Interviewer: This site mixes greasy, aromatic side chains with charged and polar ones. How can a nanobody cover the first kind while satisfying the second? The target is a DUF4258 domain-containing protein from Betaproteobacteria, and numbering runs sequentially along each chain.

Target: MGMPNQPLPFKLNDVNLLRLIREAAADTARVFITKHAKQRMRERKITPTQVHDCLRRGNVSEPAHATAKGDWQCSITWRNAGDEITVVTVLMRDENGDWVVVVTVF

Starting nanobody: QVQLQESGGGLVQPGGSLRLSCAASGSIDDLDLSGWYRQPPGKQREWVATILDTGNIFYADSVKGRFAISRDNAKNTVYLQMNDLKPEDTAVYYCNALLRGQYSWGQGTQVTVSS

Modelled complex:
Amino acid sequence: MGMPNQPLPFKLNDVNLLRLIREAAADTARVFITKHAKQRMRERKITPTQVHDCLRRGNVSEPAHATAKGDWQCSITWRNAGDEITVVTVLMRDENGDWVVVVTVF
Amino acid sequence: QVQLQESGGGLVQPGGSLRLSCAASGSIDDLDLSGWYRQPPGKQREWVATILDTGNIFYADSVKGRFAISRDNAKNTVYLQMNDLKPEDTAVYYCNALLRGQYSWGQGTQVTVSS
């Protein structure tokens, strides 16, 4: 009676990818912000709250495409309070669930 | 500009092992994230494993328990230890990395698992 193996489809459409990202980002412990992304946040004066809000409320603005072959990577953009931020994410799945890695912001 | 170079590919029989290396060259202080992808013959490139600068590691279900990703920070090299290899693991293996906000990809190394 083994644990079900639930592979992450690597050819997700934008709607399903965004849904999975939003679901994973509902738990901030499942959001990893890379060292580079933190540096970009400081440079652009983007707060962790804005990043988490973007992941939860934003829309896909640049789907994963051929340039980097990061098939699980997409850009999510959110406009709020006169600001627009874009968060570049990678969705990862392990045996415990989905994770969102924030690779850069702008 | 950083360049990534894979090595360690080759021909191996089913059940065998290989270790792939991905070395970064050029001006590099640290990798934010790095990983391995593979492209089997006639198929799309698929994700294999990722290691984050935080130390967190993720694997595709098809390789869990058989493959191990690791990093040697002193050498800026990422490894993929592949054990219990199967014919379905035959592919060109590519590494990638995020460095200073830019993704880089290696040229690939061929792994062939055949009797």

Designer: All structures and binding effects here are computed predictions, not laboratory measurements. The starting nanobody has no reliable pose on the target.

Interviewer: Does the binder mutation pair L98K/G101E improve complementarity at the interface?

Designer: No, predicted binding worsens. Both put charges into CDR3, but neither design docks convincingly, so contacts cannot explain the decline.

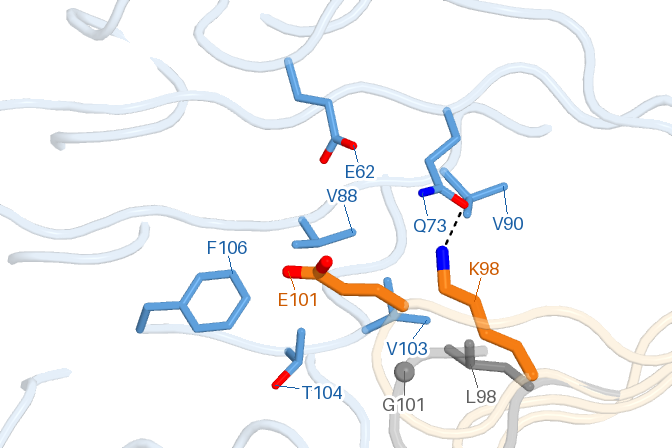
L98K/G101E near target Q73, V90 and V103, with the old binder laid onto the new pose; in close-ups, old side chains are gray, new ones orange and target residues blue. In every panel, a dashed line is a polar contact in that particular model; some don't hold up in repeat predictions, and the text doesn't count them.

Interviewer: How would binding shift with D32E?

Designer: It would probably not shift. This CDR1 acid grows by one carbon, and the pose stays uncertain.

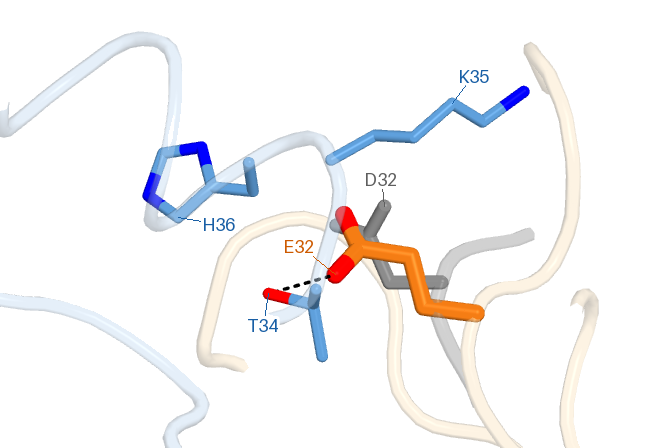
D32E with target T34, K35 and H36.

Interviewer: Would D53E/R100N lose grip on the target?

Designer: No, its predicted grip stays about the same. Lengthening a CDR2 acid and removing a CDR3 positive charge still yields no dependable pose.

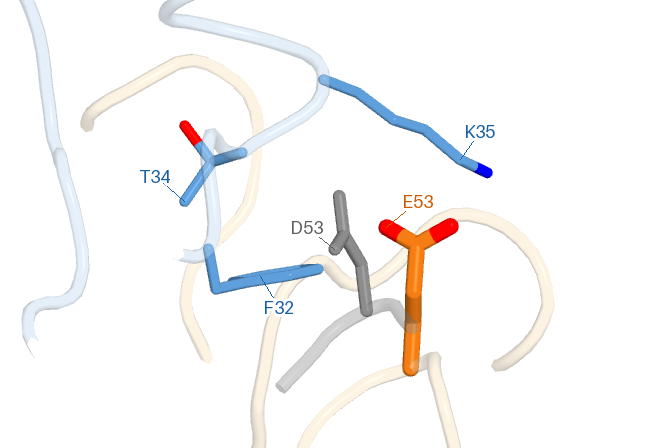
D53E with target F32, T34 and K35.

Interviewer: Does Y59W/L98F lose affinity?

Designer: No, predicted affinity is roughly preserved. Larger aromatic side chains in CDR2 and CDR3 leave the docking unresolved, so the start remains the running best.

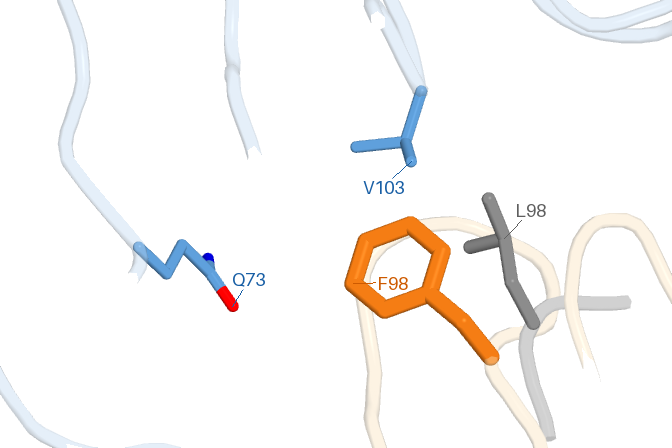
L98F with target Q73 and V103.

Interviewer: With D29A/Y103F, should we expect the binder to improve?

Designer: Yes, improvement is expected, and a credible pose appears. In CDR3, the binder's F103 lies against target Q73 and V90, while its A29 in CDR1 makes no stable contact. Shedding a hydroxyl may ease the ring's burial, but removing the acid could matter too. Both mutations carry forward.

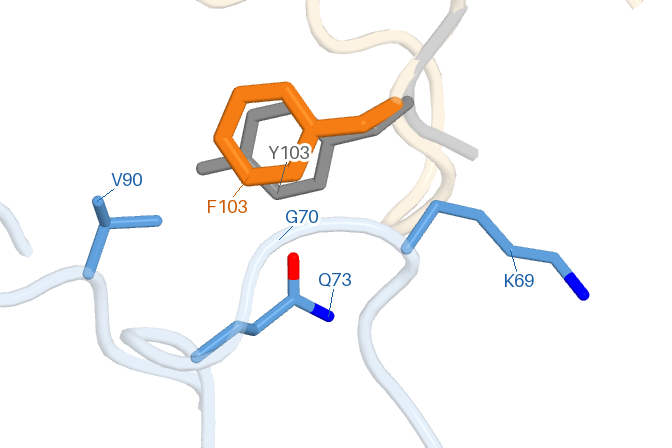
Y103F with target K69, G70, Q73 and V90, the old binder laid onto the new pose.

Interviewer: Is D32E/F58I worse at binding than the running best?

Designer: No, it is predicted to be far better, and both are kept. Binder residue 32 still touches target H36, and residue 58 in CDR2 still meets target F32 and W99. The pose shifts, however: binder W47 reaches target W99, binder T54 meets target K35, and binder D61 gains a backbone hydrogen bond with target D94. Isoleucine may fit the aromatic pair better, but the credit cannot be divided, since D32E alone was tested only on an undocked design.

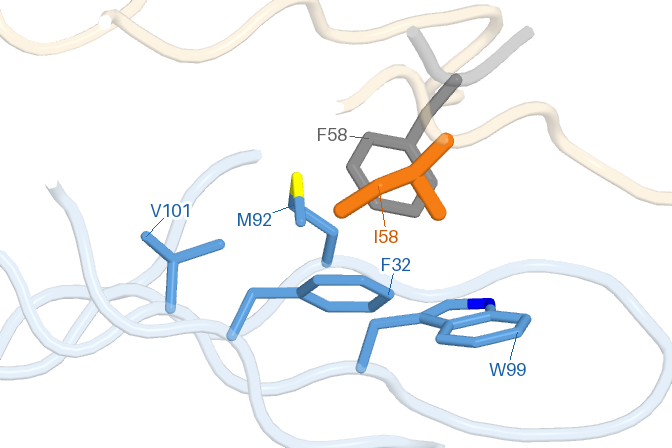
F58I with target F32, M92, W99 and V101.

Interviewer: Does N56M/S104N improve complementarity?

Designer: No, predicted binding worsens sharply, and the pose becomes unreliable. The binder's N56 in CDR2 rests on target F32, whereas its S104 has no lasting contact. Methionine might crowd that ring, though either mutation could be responsible.

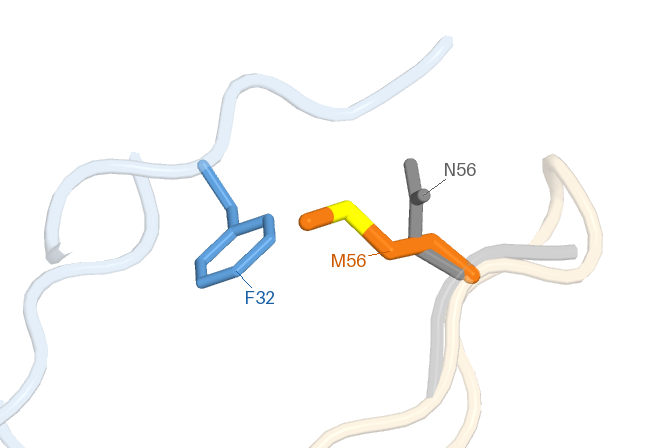
N56M with target F32, the variant laid onto the earlier design's pose.

Interviewer: How would binding shift with L98Y?

Designer: It would probably strengthen greatly. The binder's leucine touches only target V103; tyrosine also covers target V90 and Q73 and hydrogen-bonds to Q73. A ring with a polar tip seems well suited to valines bordered by an amide. Binder L33 gains target V90 and V103, and binder L52 gains target T34, although binder T50 leaves target M92. This becomes the running best.

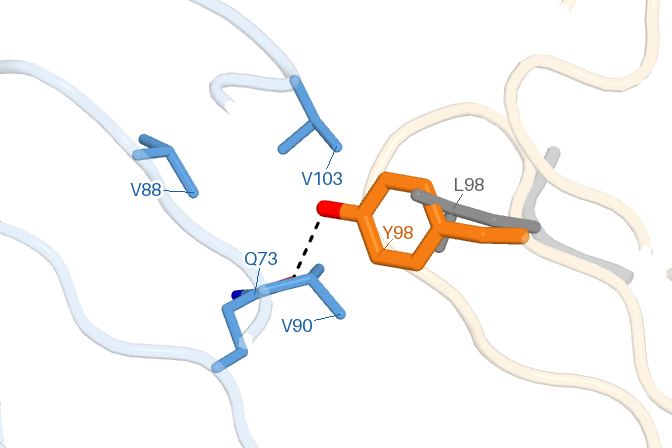
L98Y with target Q73, V88, V90 and V103.

Interviewer: Would T54Q/Y59R lose grip?

Designer: Yes, its modelled grip loosens. In CDR2, Q54 keeps threonine's contacts with target T34 and K35 and adds a hydrogen bond to the target's I33 backbone. R59 loses tyrosine's faint contact with target D94 and W99. Further away, binder F103 leaves target H65 and Q73, and binder W105 loses its hydrogen bond to target D71, which may outweigh the new bond.

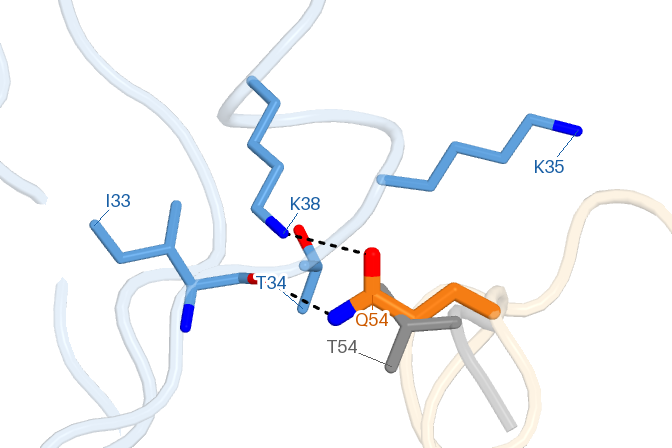
T54Q with target I33, T34, K35 and K38.

Interviewer: Does T54G lose affinity?

Designer: Yes, much predicted affinity is lost, along with any trustworthy pose. Glycine removes the side chain that rests on target T34 and K35, and may also make CDR2 too flexible.

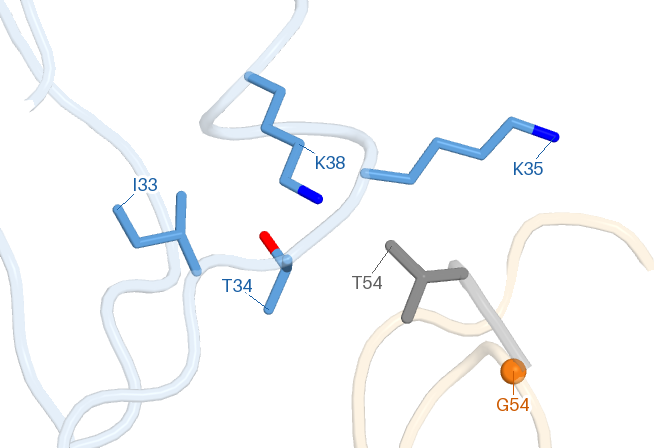
T54G with target I33, T34, K35 and K38.

Interviewer: With L52F/F103K, should we expect improvement?

Designer: No, expect a steep decline. Binder K103 forms a salt bridge with target D71 but gives up the ring's packing against target H65, D71, Q73 and V90. Binder F52 keeps target F32 and V101 but loses T34, and binder L33 leaves target V90 and V103. The salt bridge and a few gains elsewhere apparently cannot repay that lost packing.

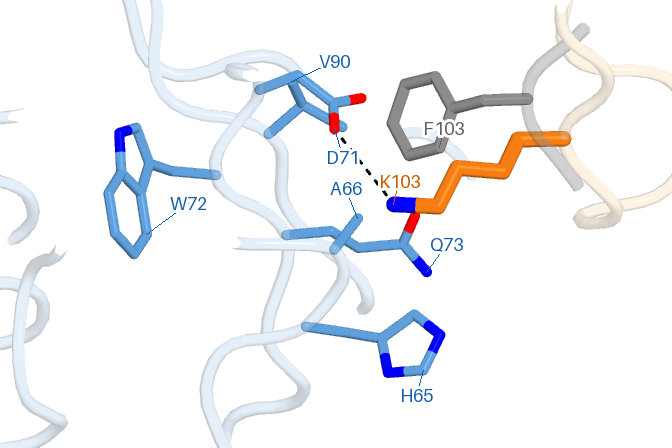
F103K with target H65, D71, Q73 and V90.

Interviewer: Is I58A worse at binding than the running best?

Designer: Yes, far worse in the prediction, with no settled pose. Alanine is probably too short to fill the space against target F32 and W99.

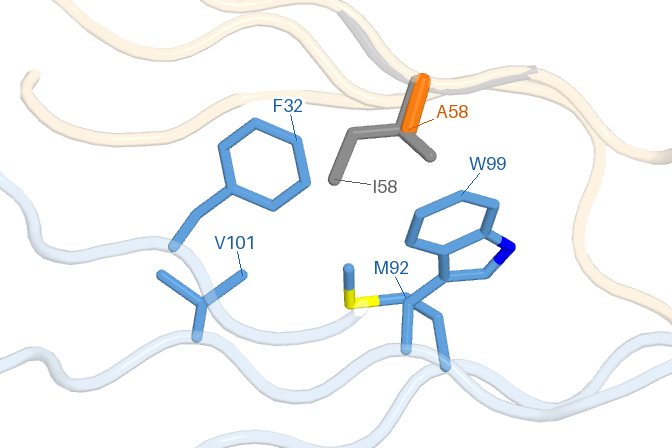
I58A with target F32, M92, W99 and V101, the variant laid onto the earlier design's pose.

Interviewer: Does E32N/F103Y improve complementarity?

Designer: No, computed binding worsens greatly. Binder N32 still touches target H36, without the charge. Binder Y103 keeps target D71 and V90 but loses H65 and Q73, and binder Y98 loses both its packing and its hydrogen bond with target Q73. The added hydroxyl may disturb these neighboring rings, though the lost acid could contribute.

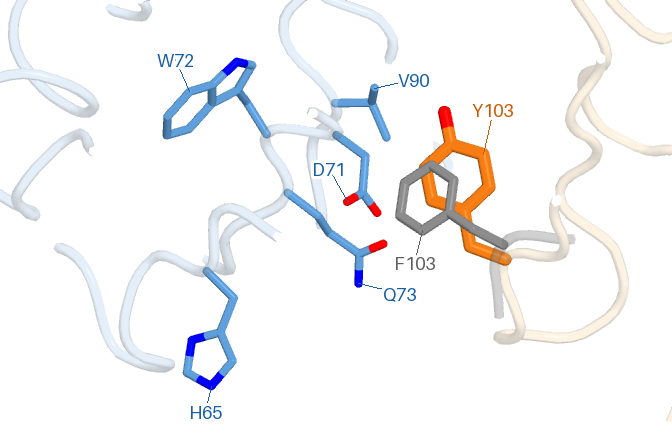
F103Y with target H65, D71, Q73 and V90.

Interviewer: How would binding shift with Y59F/Y98F?

Designer: It would likely weaken a great deal. Binder residue 59 only grazes the target either way. Binder F98 lacks the hydroxyl for bonding to target Q73, and it leaves Q73 and V90, touching target H36 and V103 in a shifted pose. Binder E32 gains hydrogen bonds to the target backbone, but binder L33 loses target V90 and V103. I suspect the missing hydroxyl at 98, though this step does not isolate it.

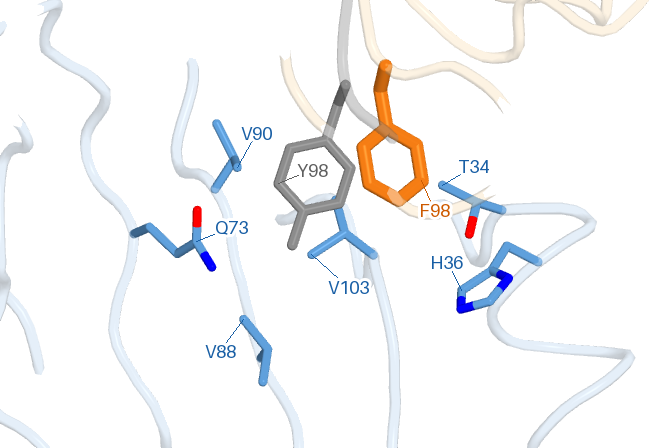
Y98F with target H36, Q73, V90 and V103.

Interviewer: Would I58Y lose grip?

Designer: Yes, its predicted grip loosens severely, and the docking becomes uncertain. Tyrosine may be too bulky beside target F32 and W99. Taken with the alanine and phenylalanine results, this suggests a preference for a medium-sized aliphatic side chain.

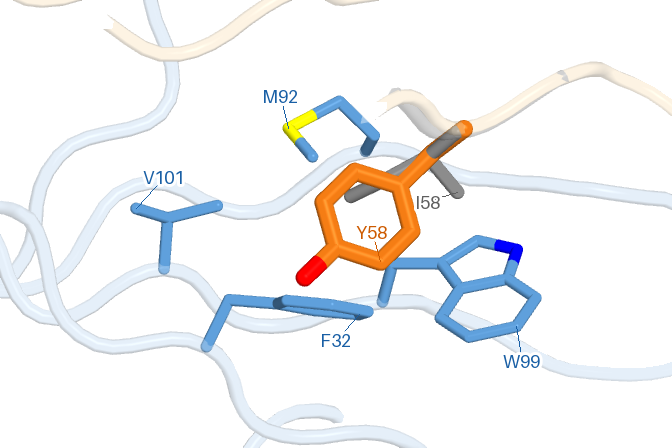
I58Y with target F32, M92, W99 and V101, the variant laid onto the earlier design's pose.

Interviewer: Does N56Q/F103L lose affinity?

Designer: Yes, predicted affinity falls. Binder Q56 keeps asparagine's contact with target F32, but binder L103 merely brushes target T67, D71 and Q73. Binder W105 also loses its contact with target G70 and its hydrogen bond to D71. Leucine may not replace a broad, flat ring, although both mutations changed together.

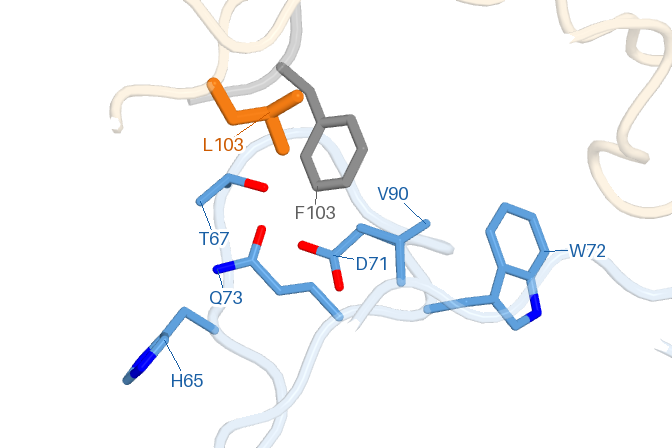
F103L with target H65, T67, D71, Q73 and V90.

Interviewer: Which design comes out best overall?

Designer: The one carrying D29A/D32E/F58I/L98Y/Y103F. It has a confidently modelled interface and is predicted to bind far better than the start.

Final nanobody: QVQLQESGGGLVQPGGSLRLSCAASGSIADLELSGWYRQPPGKQREWVATILDTGNIIYADSVKGRFAISRDNAKNTVYLQMNDLKPEDTAVYYCNAYLRGQFSWGQGTQVTVSS

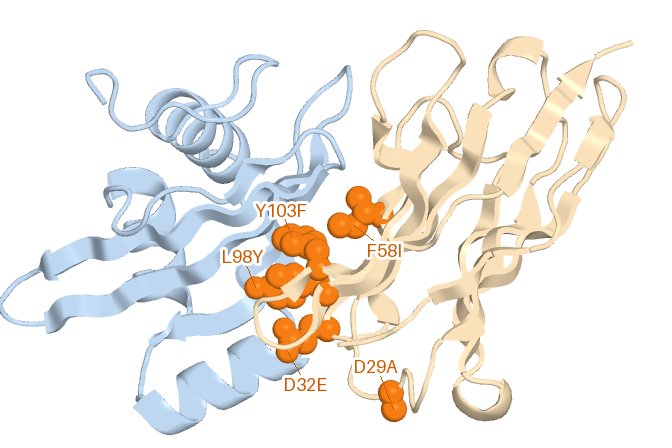
The final complex, with the target pale blue, the binder pale orange and side chains that differ from the start as orange spheres.

Interviewer: What does this target want from a binder?

Designer: The predictions favor close hydrophobic packing on its strands, edged with hydrogen bonds. In CDR3, they favor tyrosine at 98, covering target V90 and V103 while bonding to Q73, and phenylalanine at 103 against target H65, D71, Q73 and V90. In CDR2, they favor isoleucine at 58 against target F32 and W99, and threonine at 54 against target T34 and K35.

Binder L33 and L52 extend the hydrophobic surface, and binder E32 and D53 meet the target around H36. The framework contributes too, with W47 on target W99 and W105 bonding to target D71.

The predictions argue against alanine or tyrosine at binder position 58 and glycine at 54. Less certainly, since those mutations came in pairs, they disfavor removing the hydroxyl at 98, replacing F103, or gaining a polar bond at the expense of existing packing.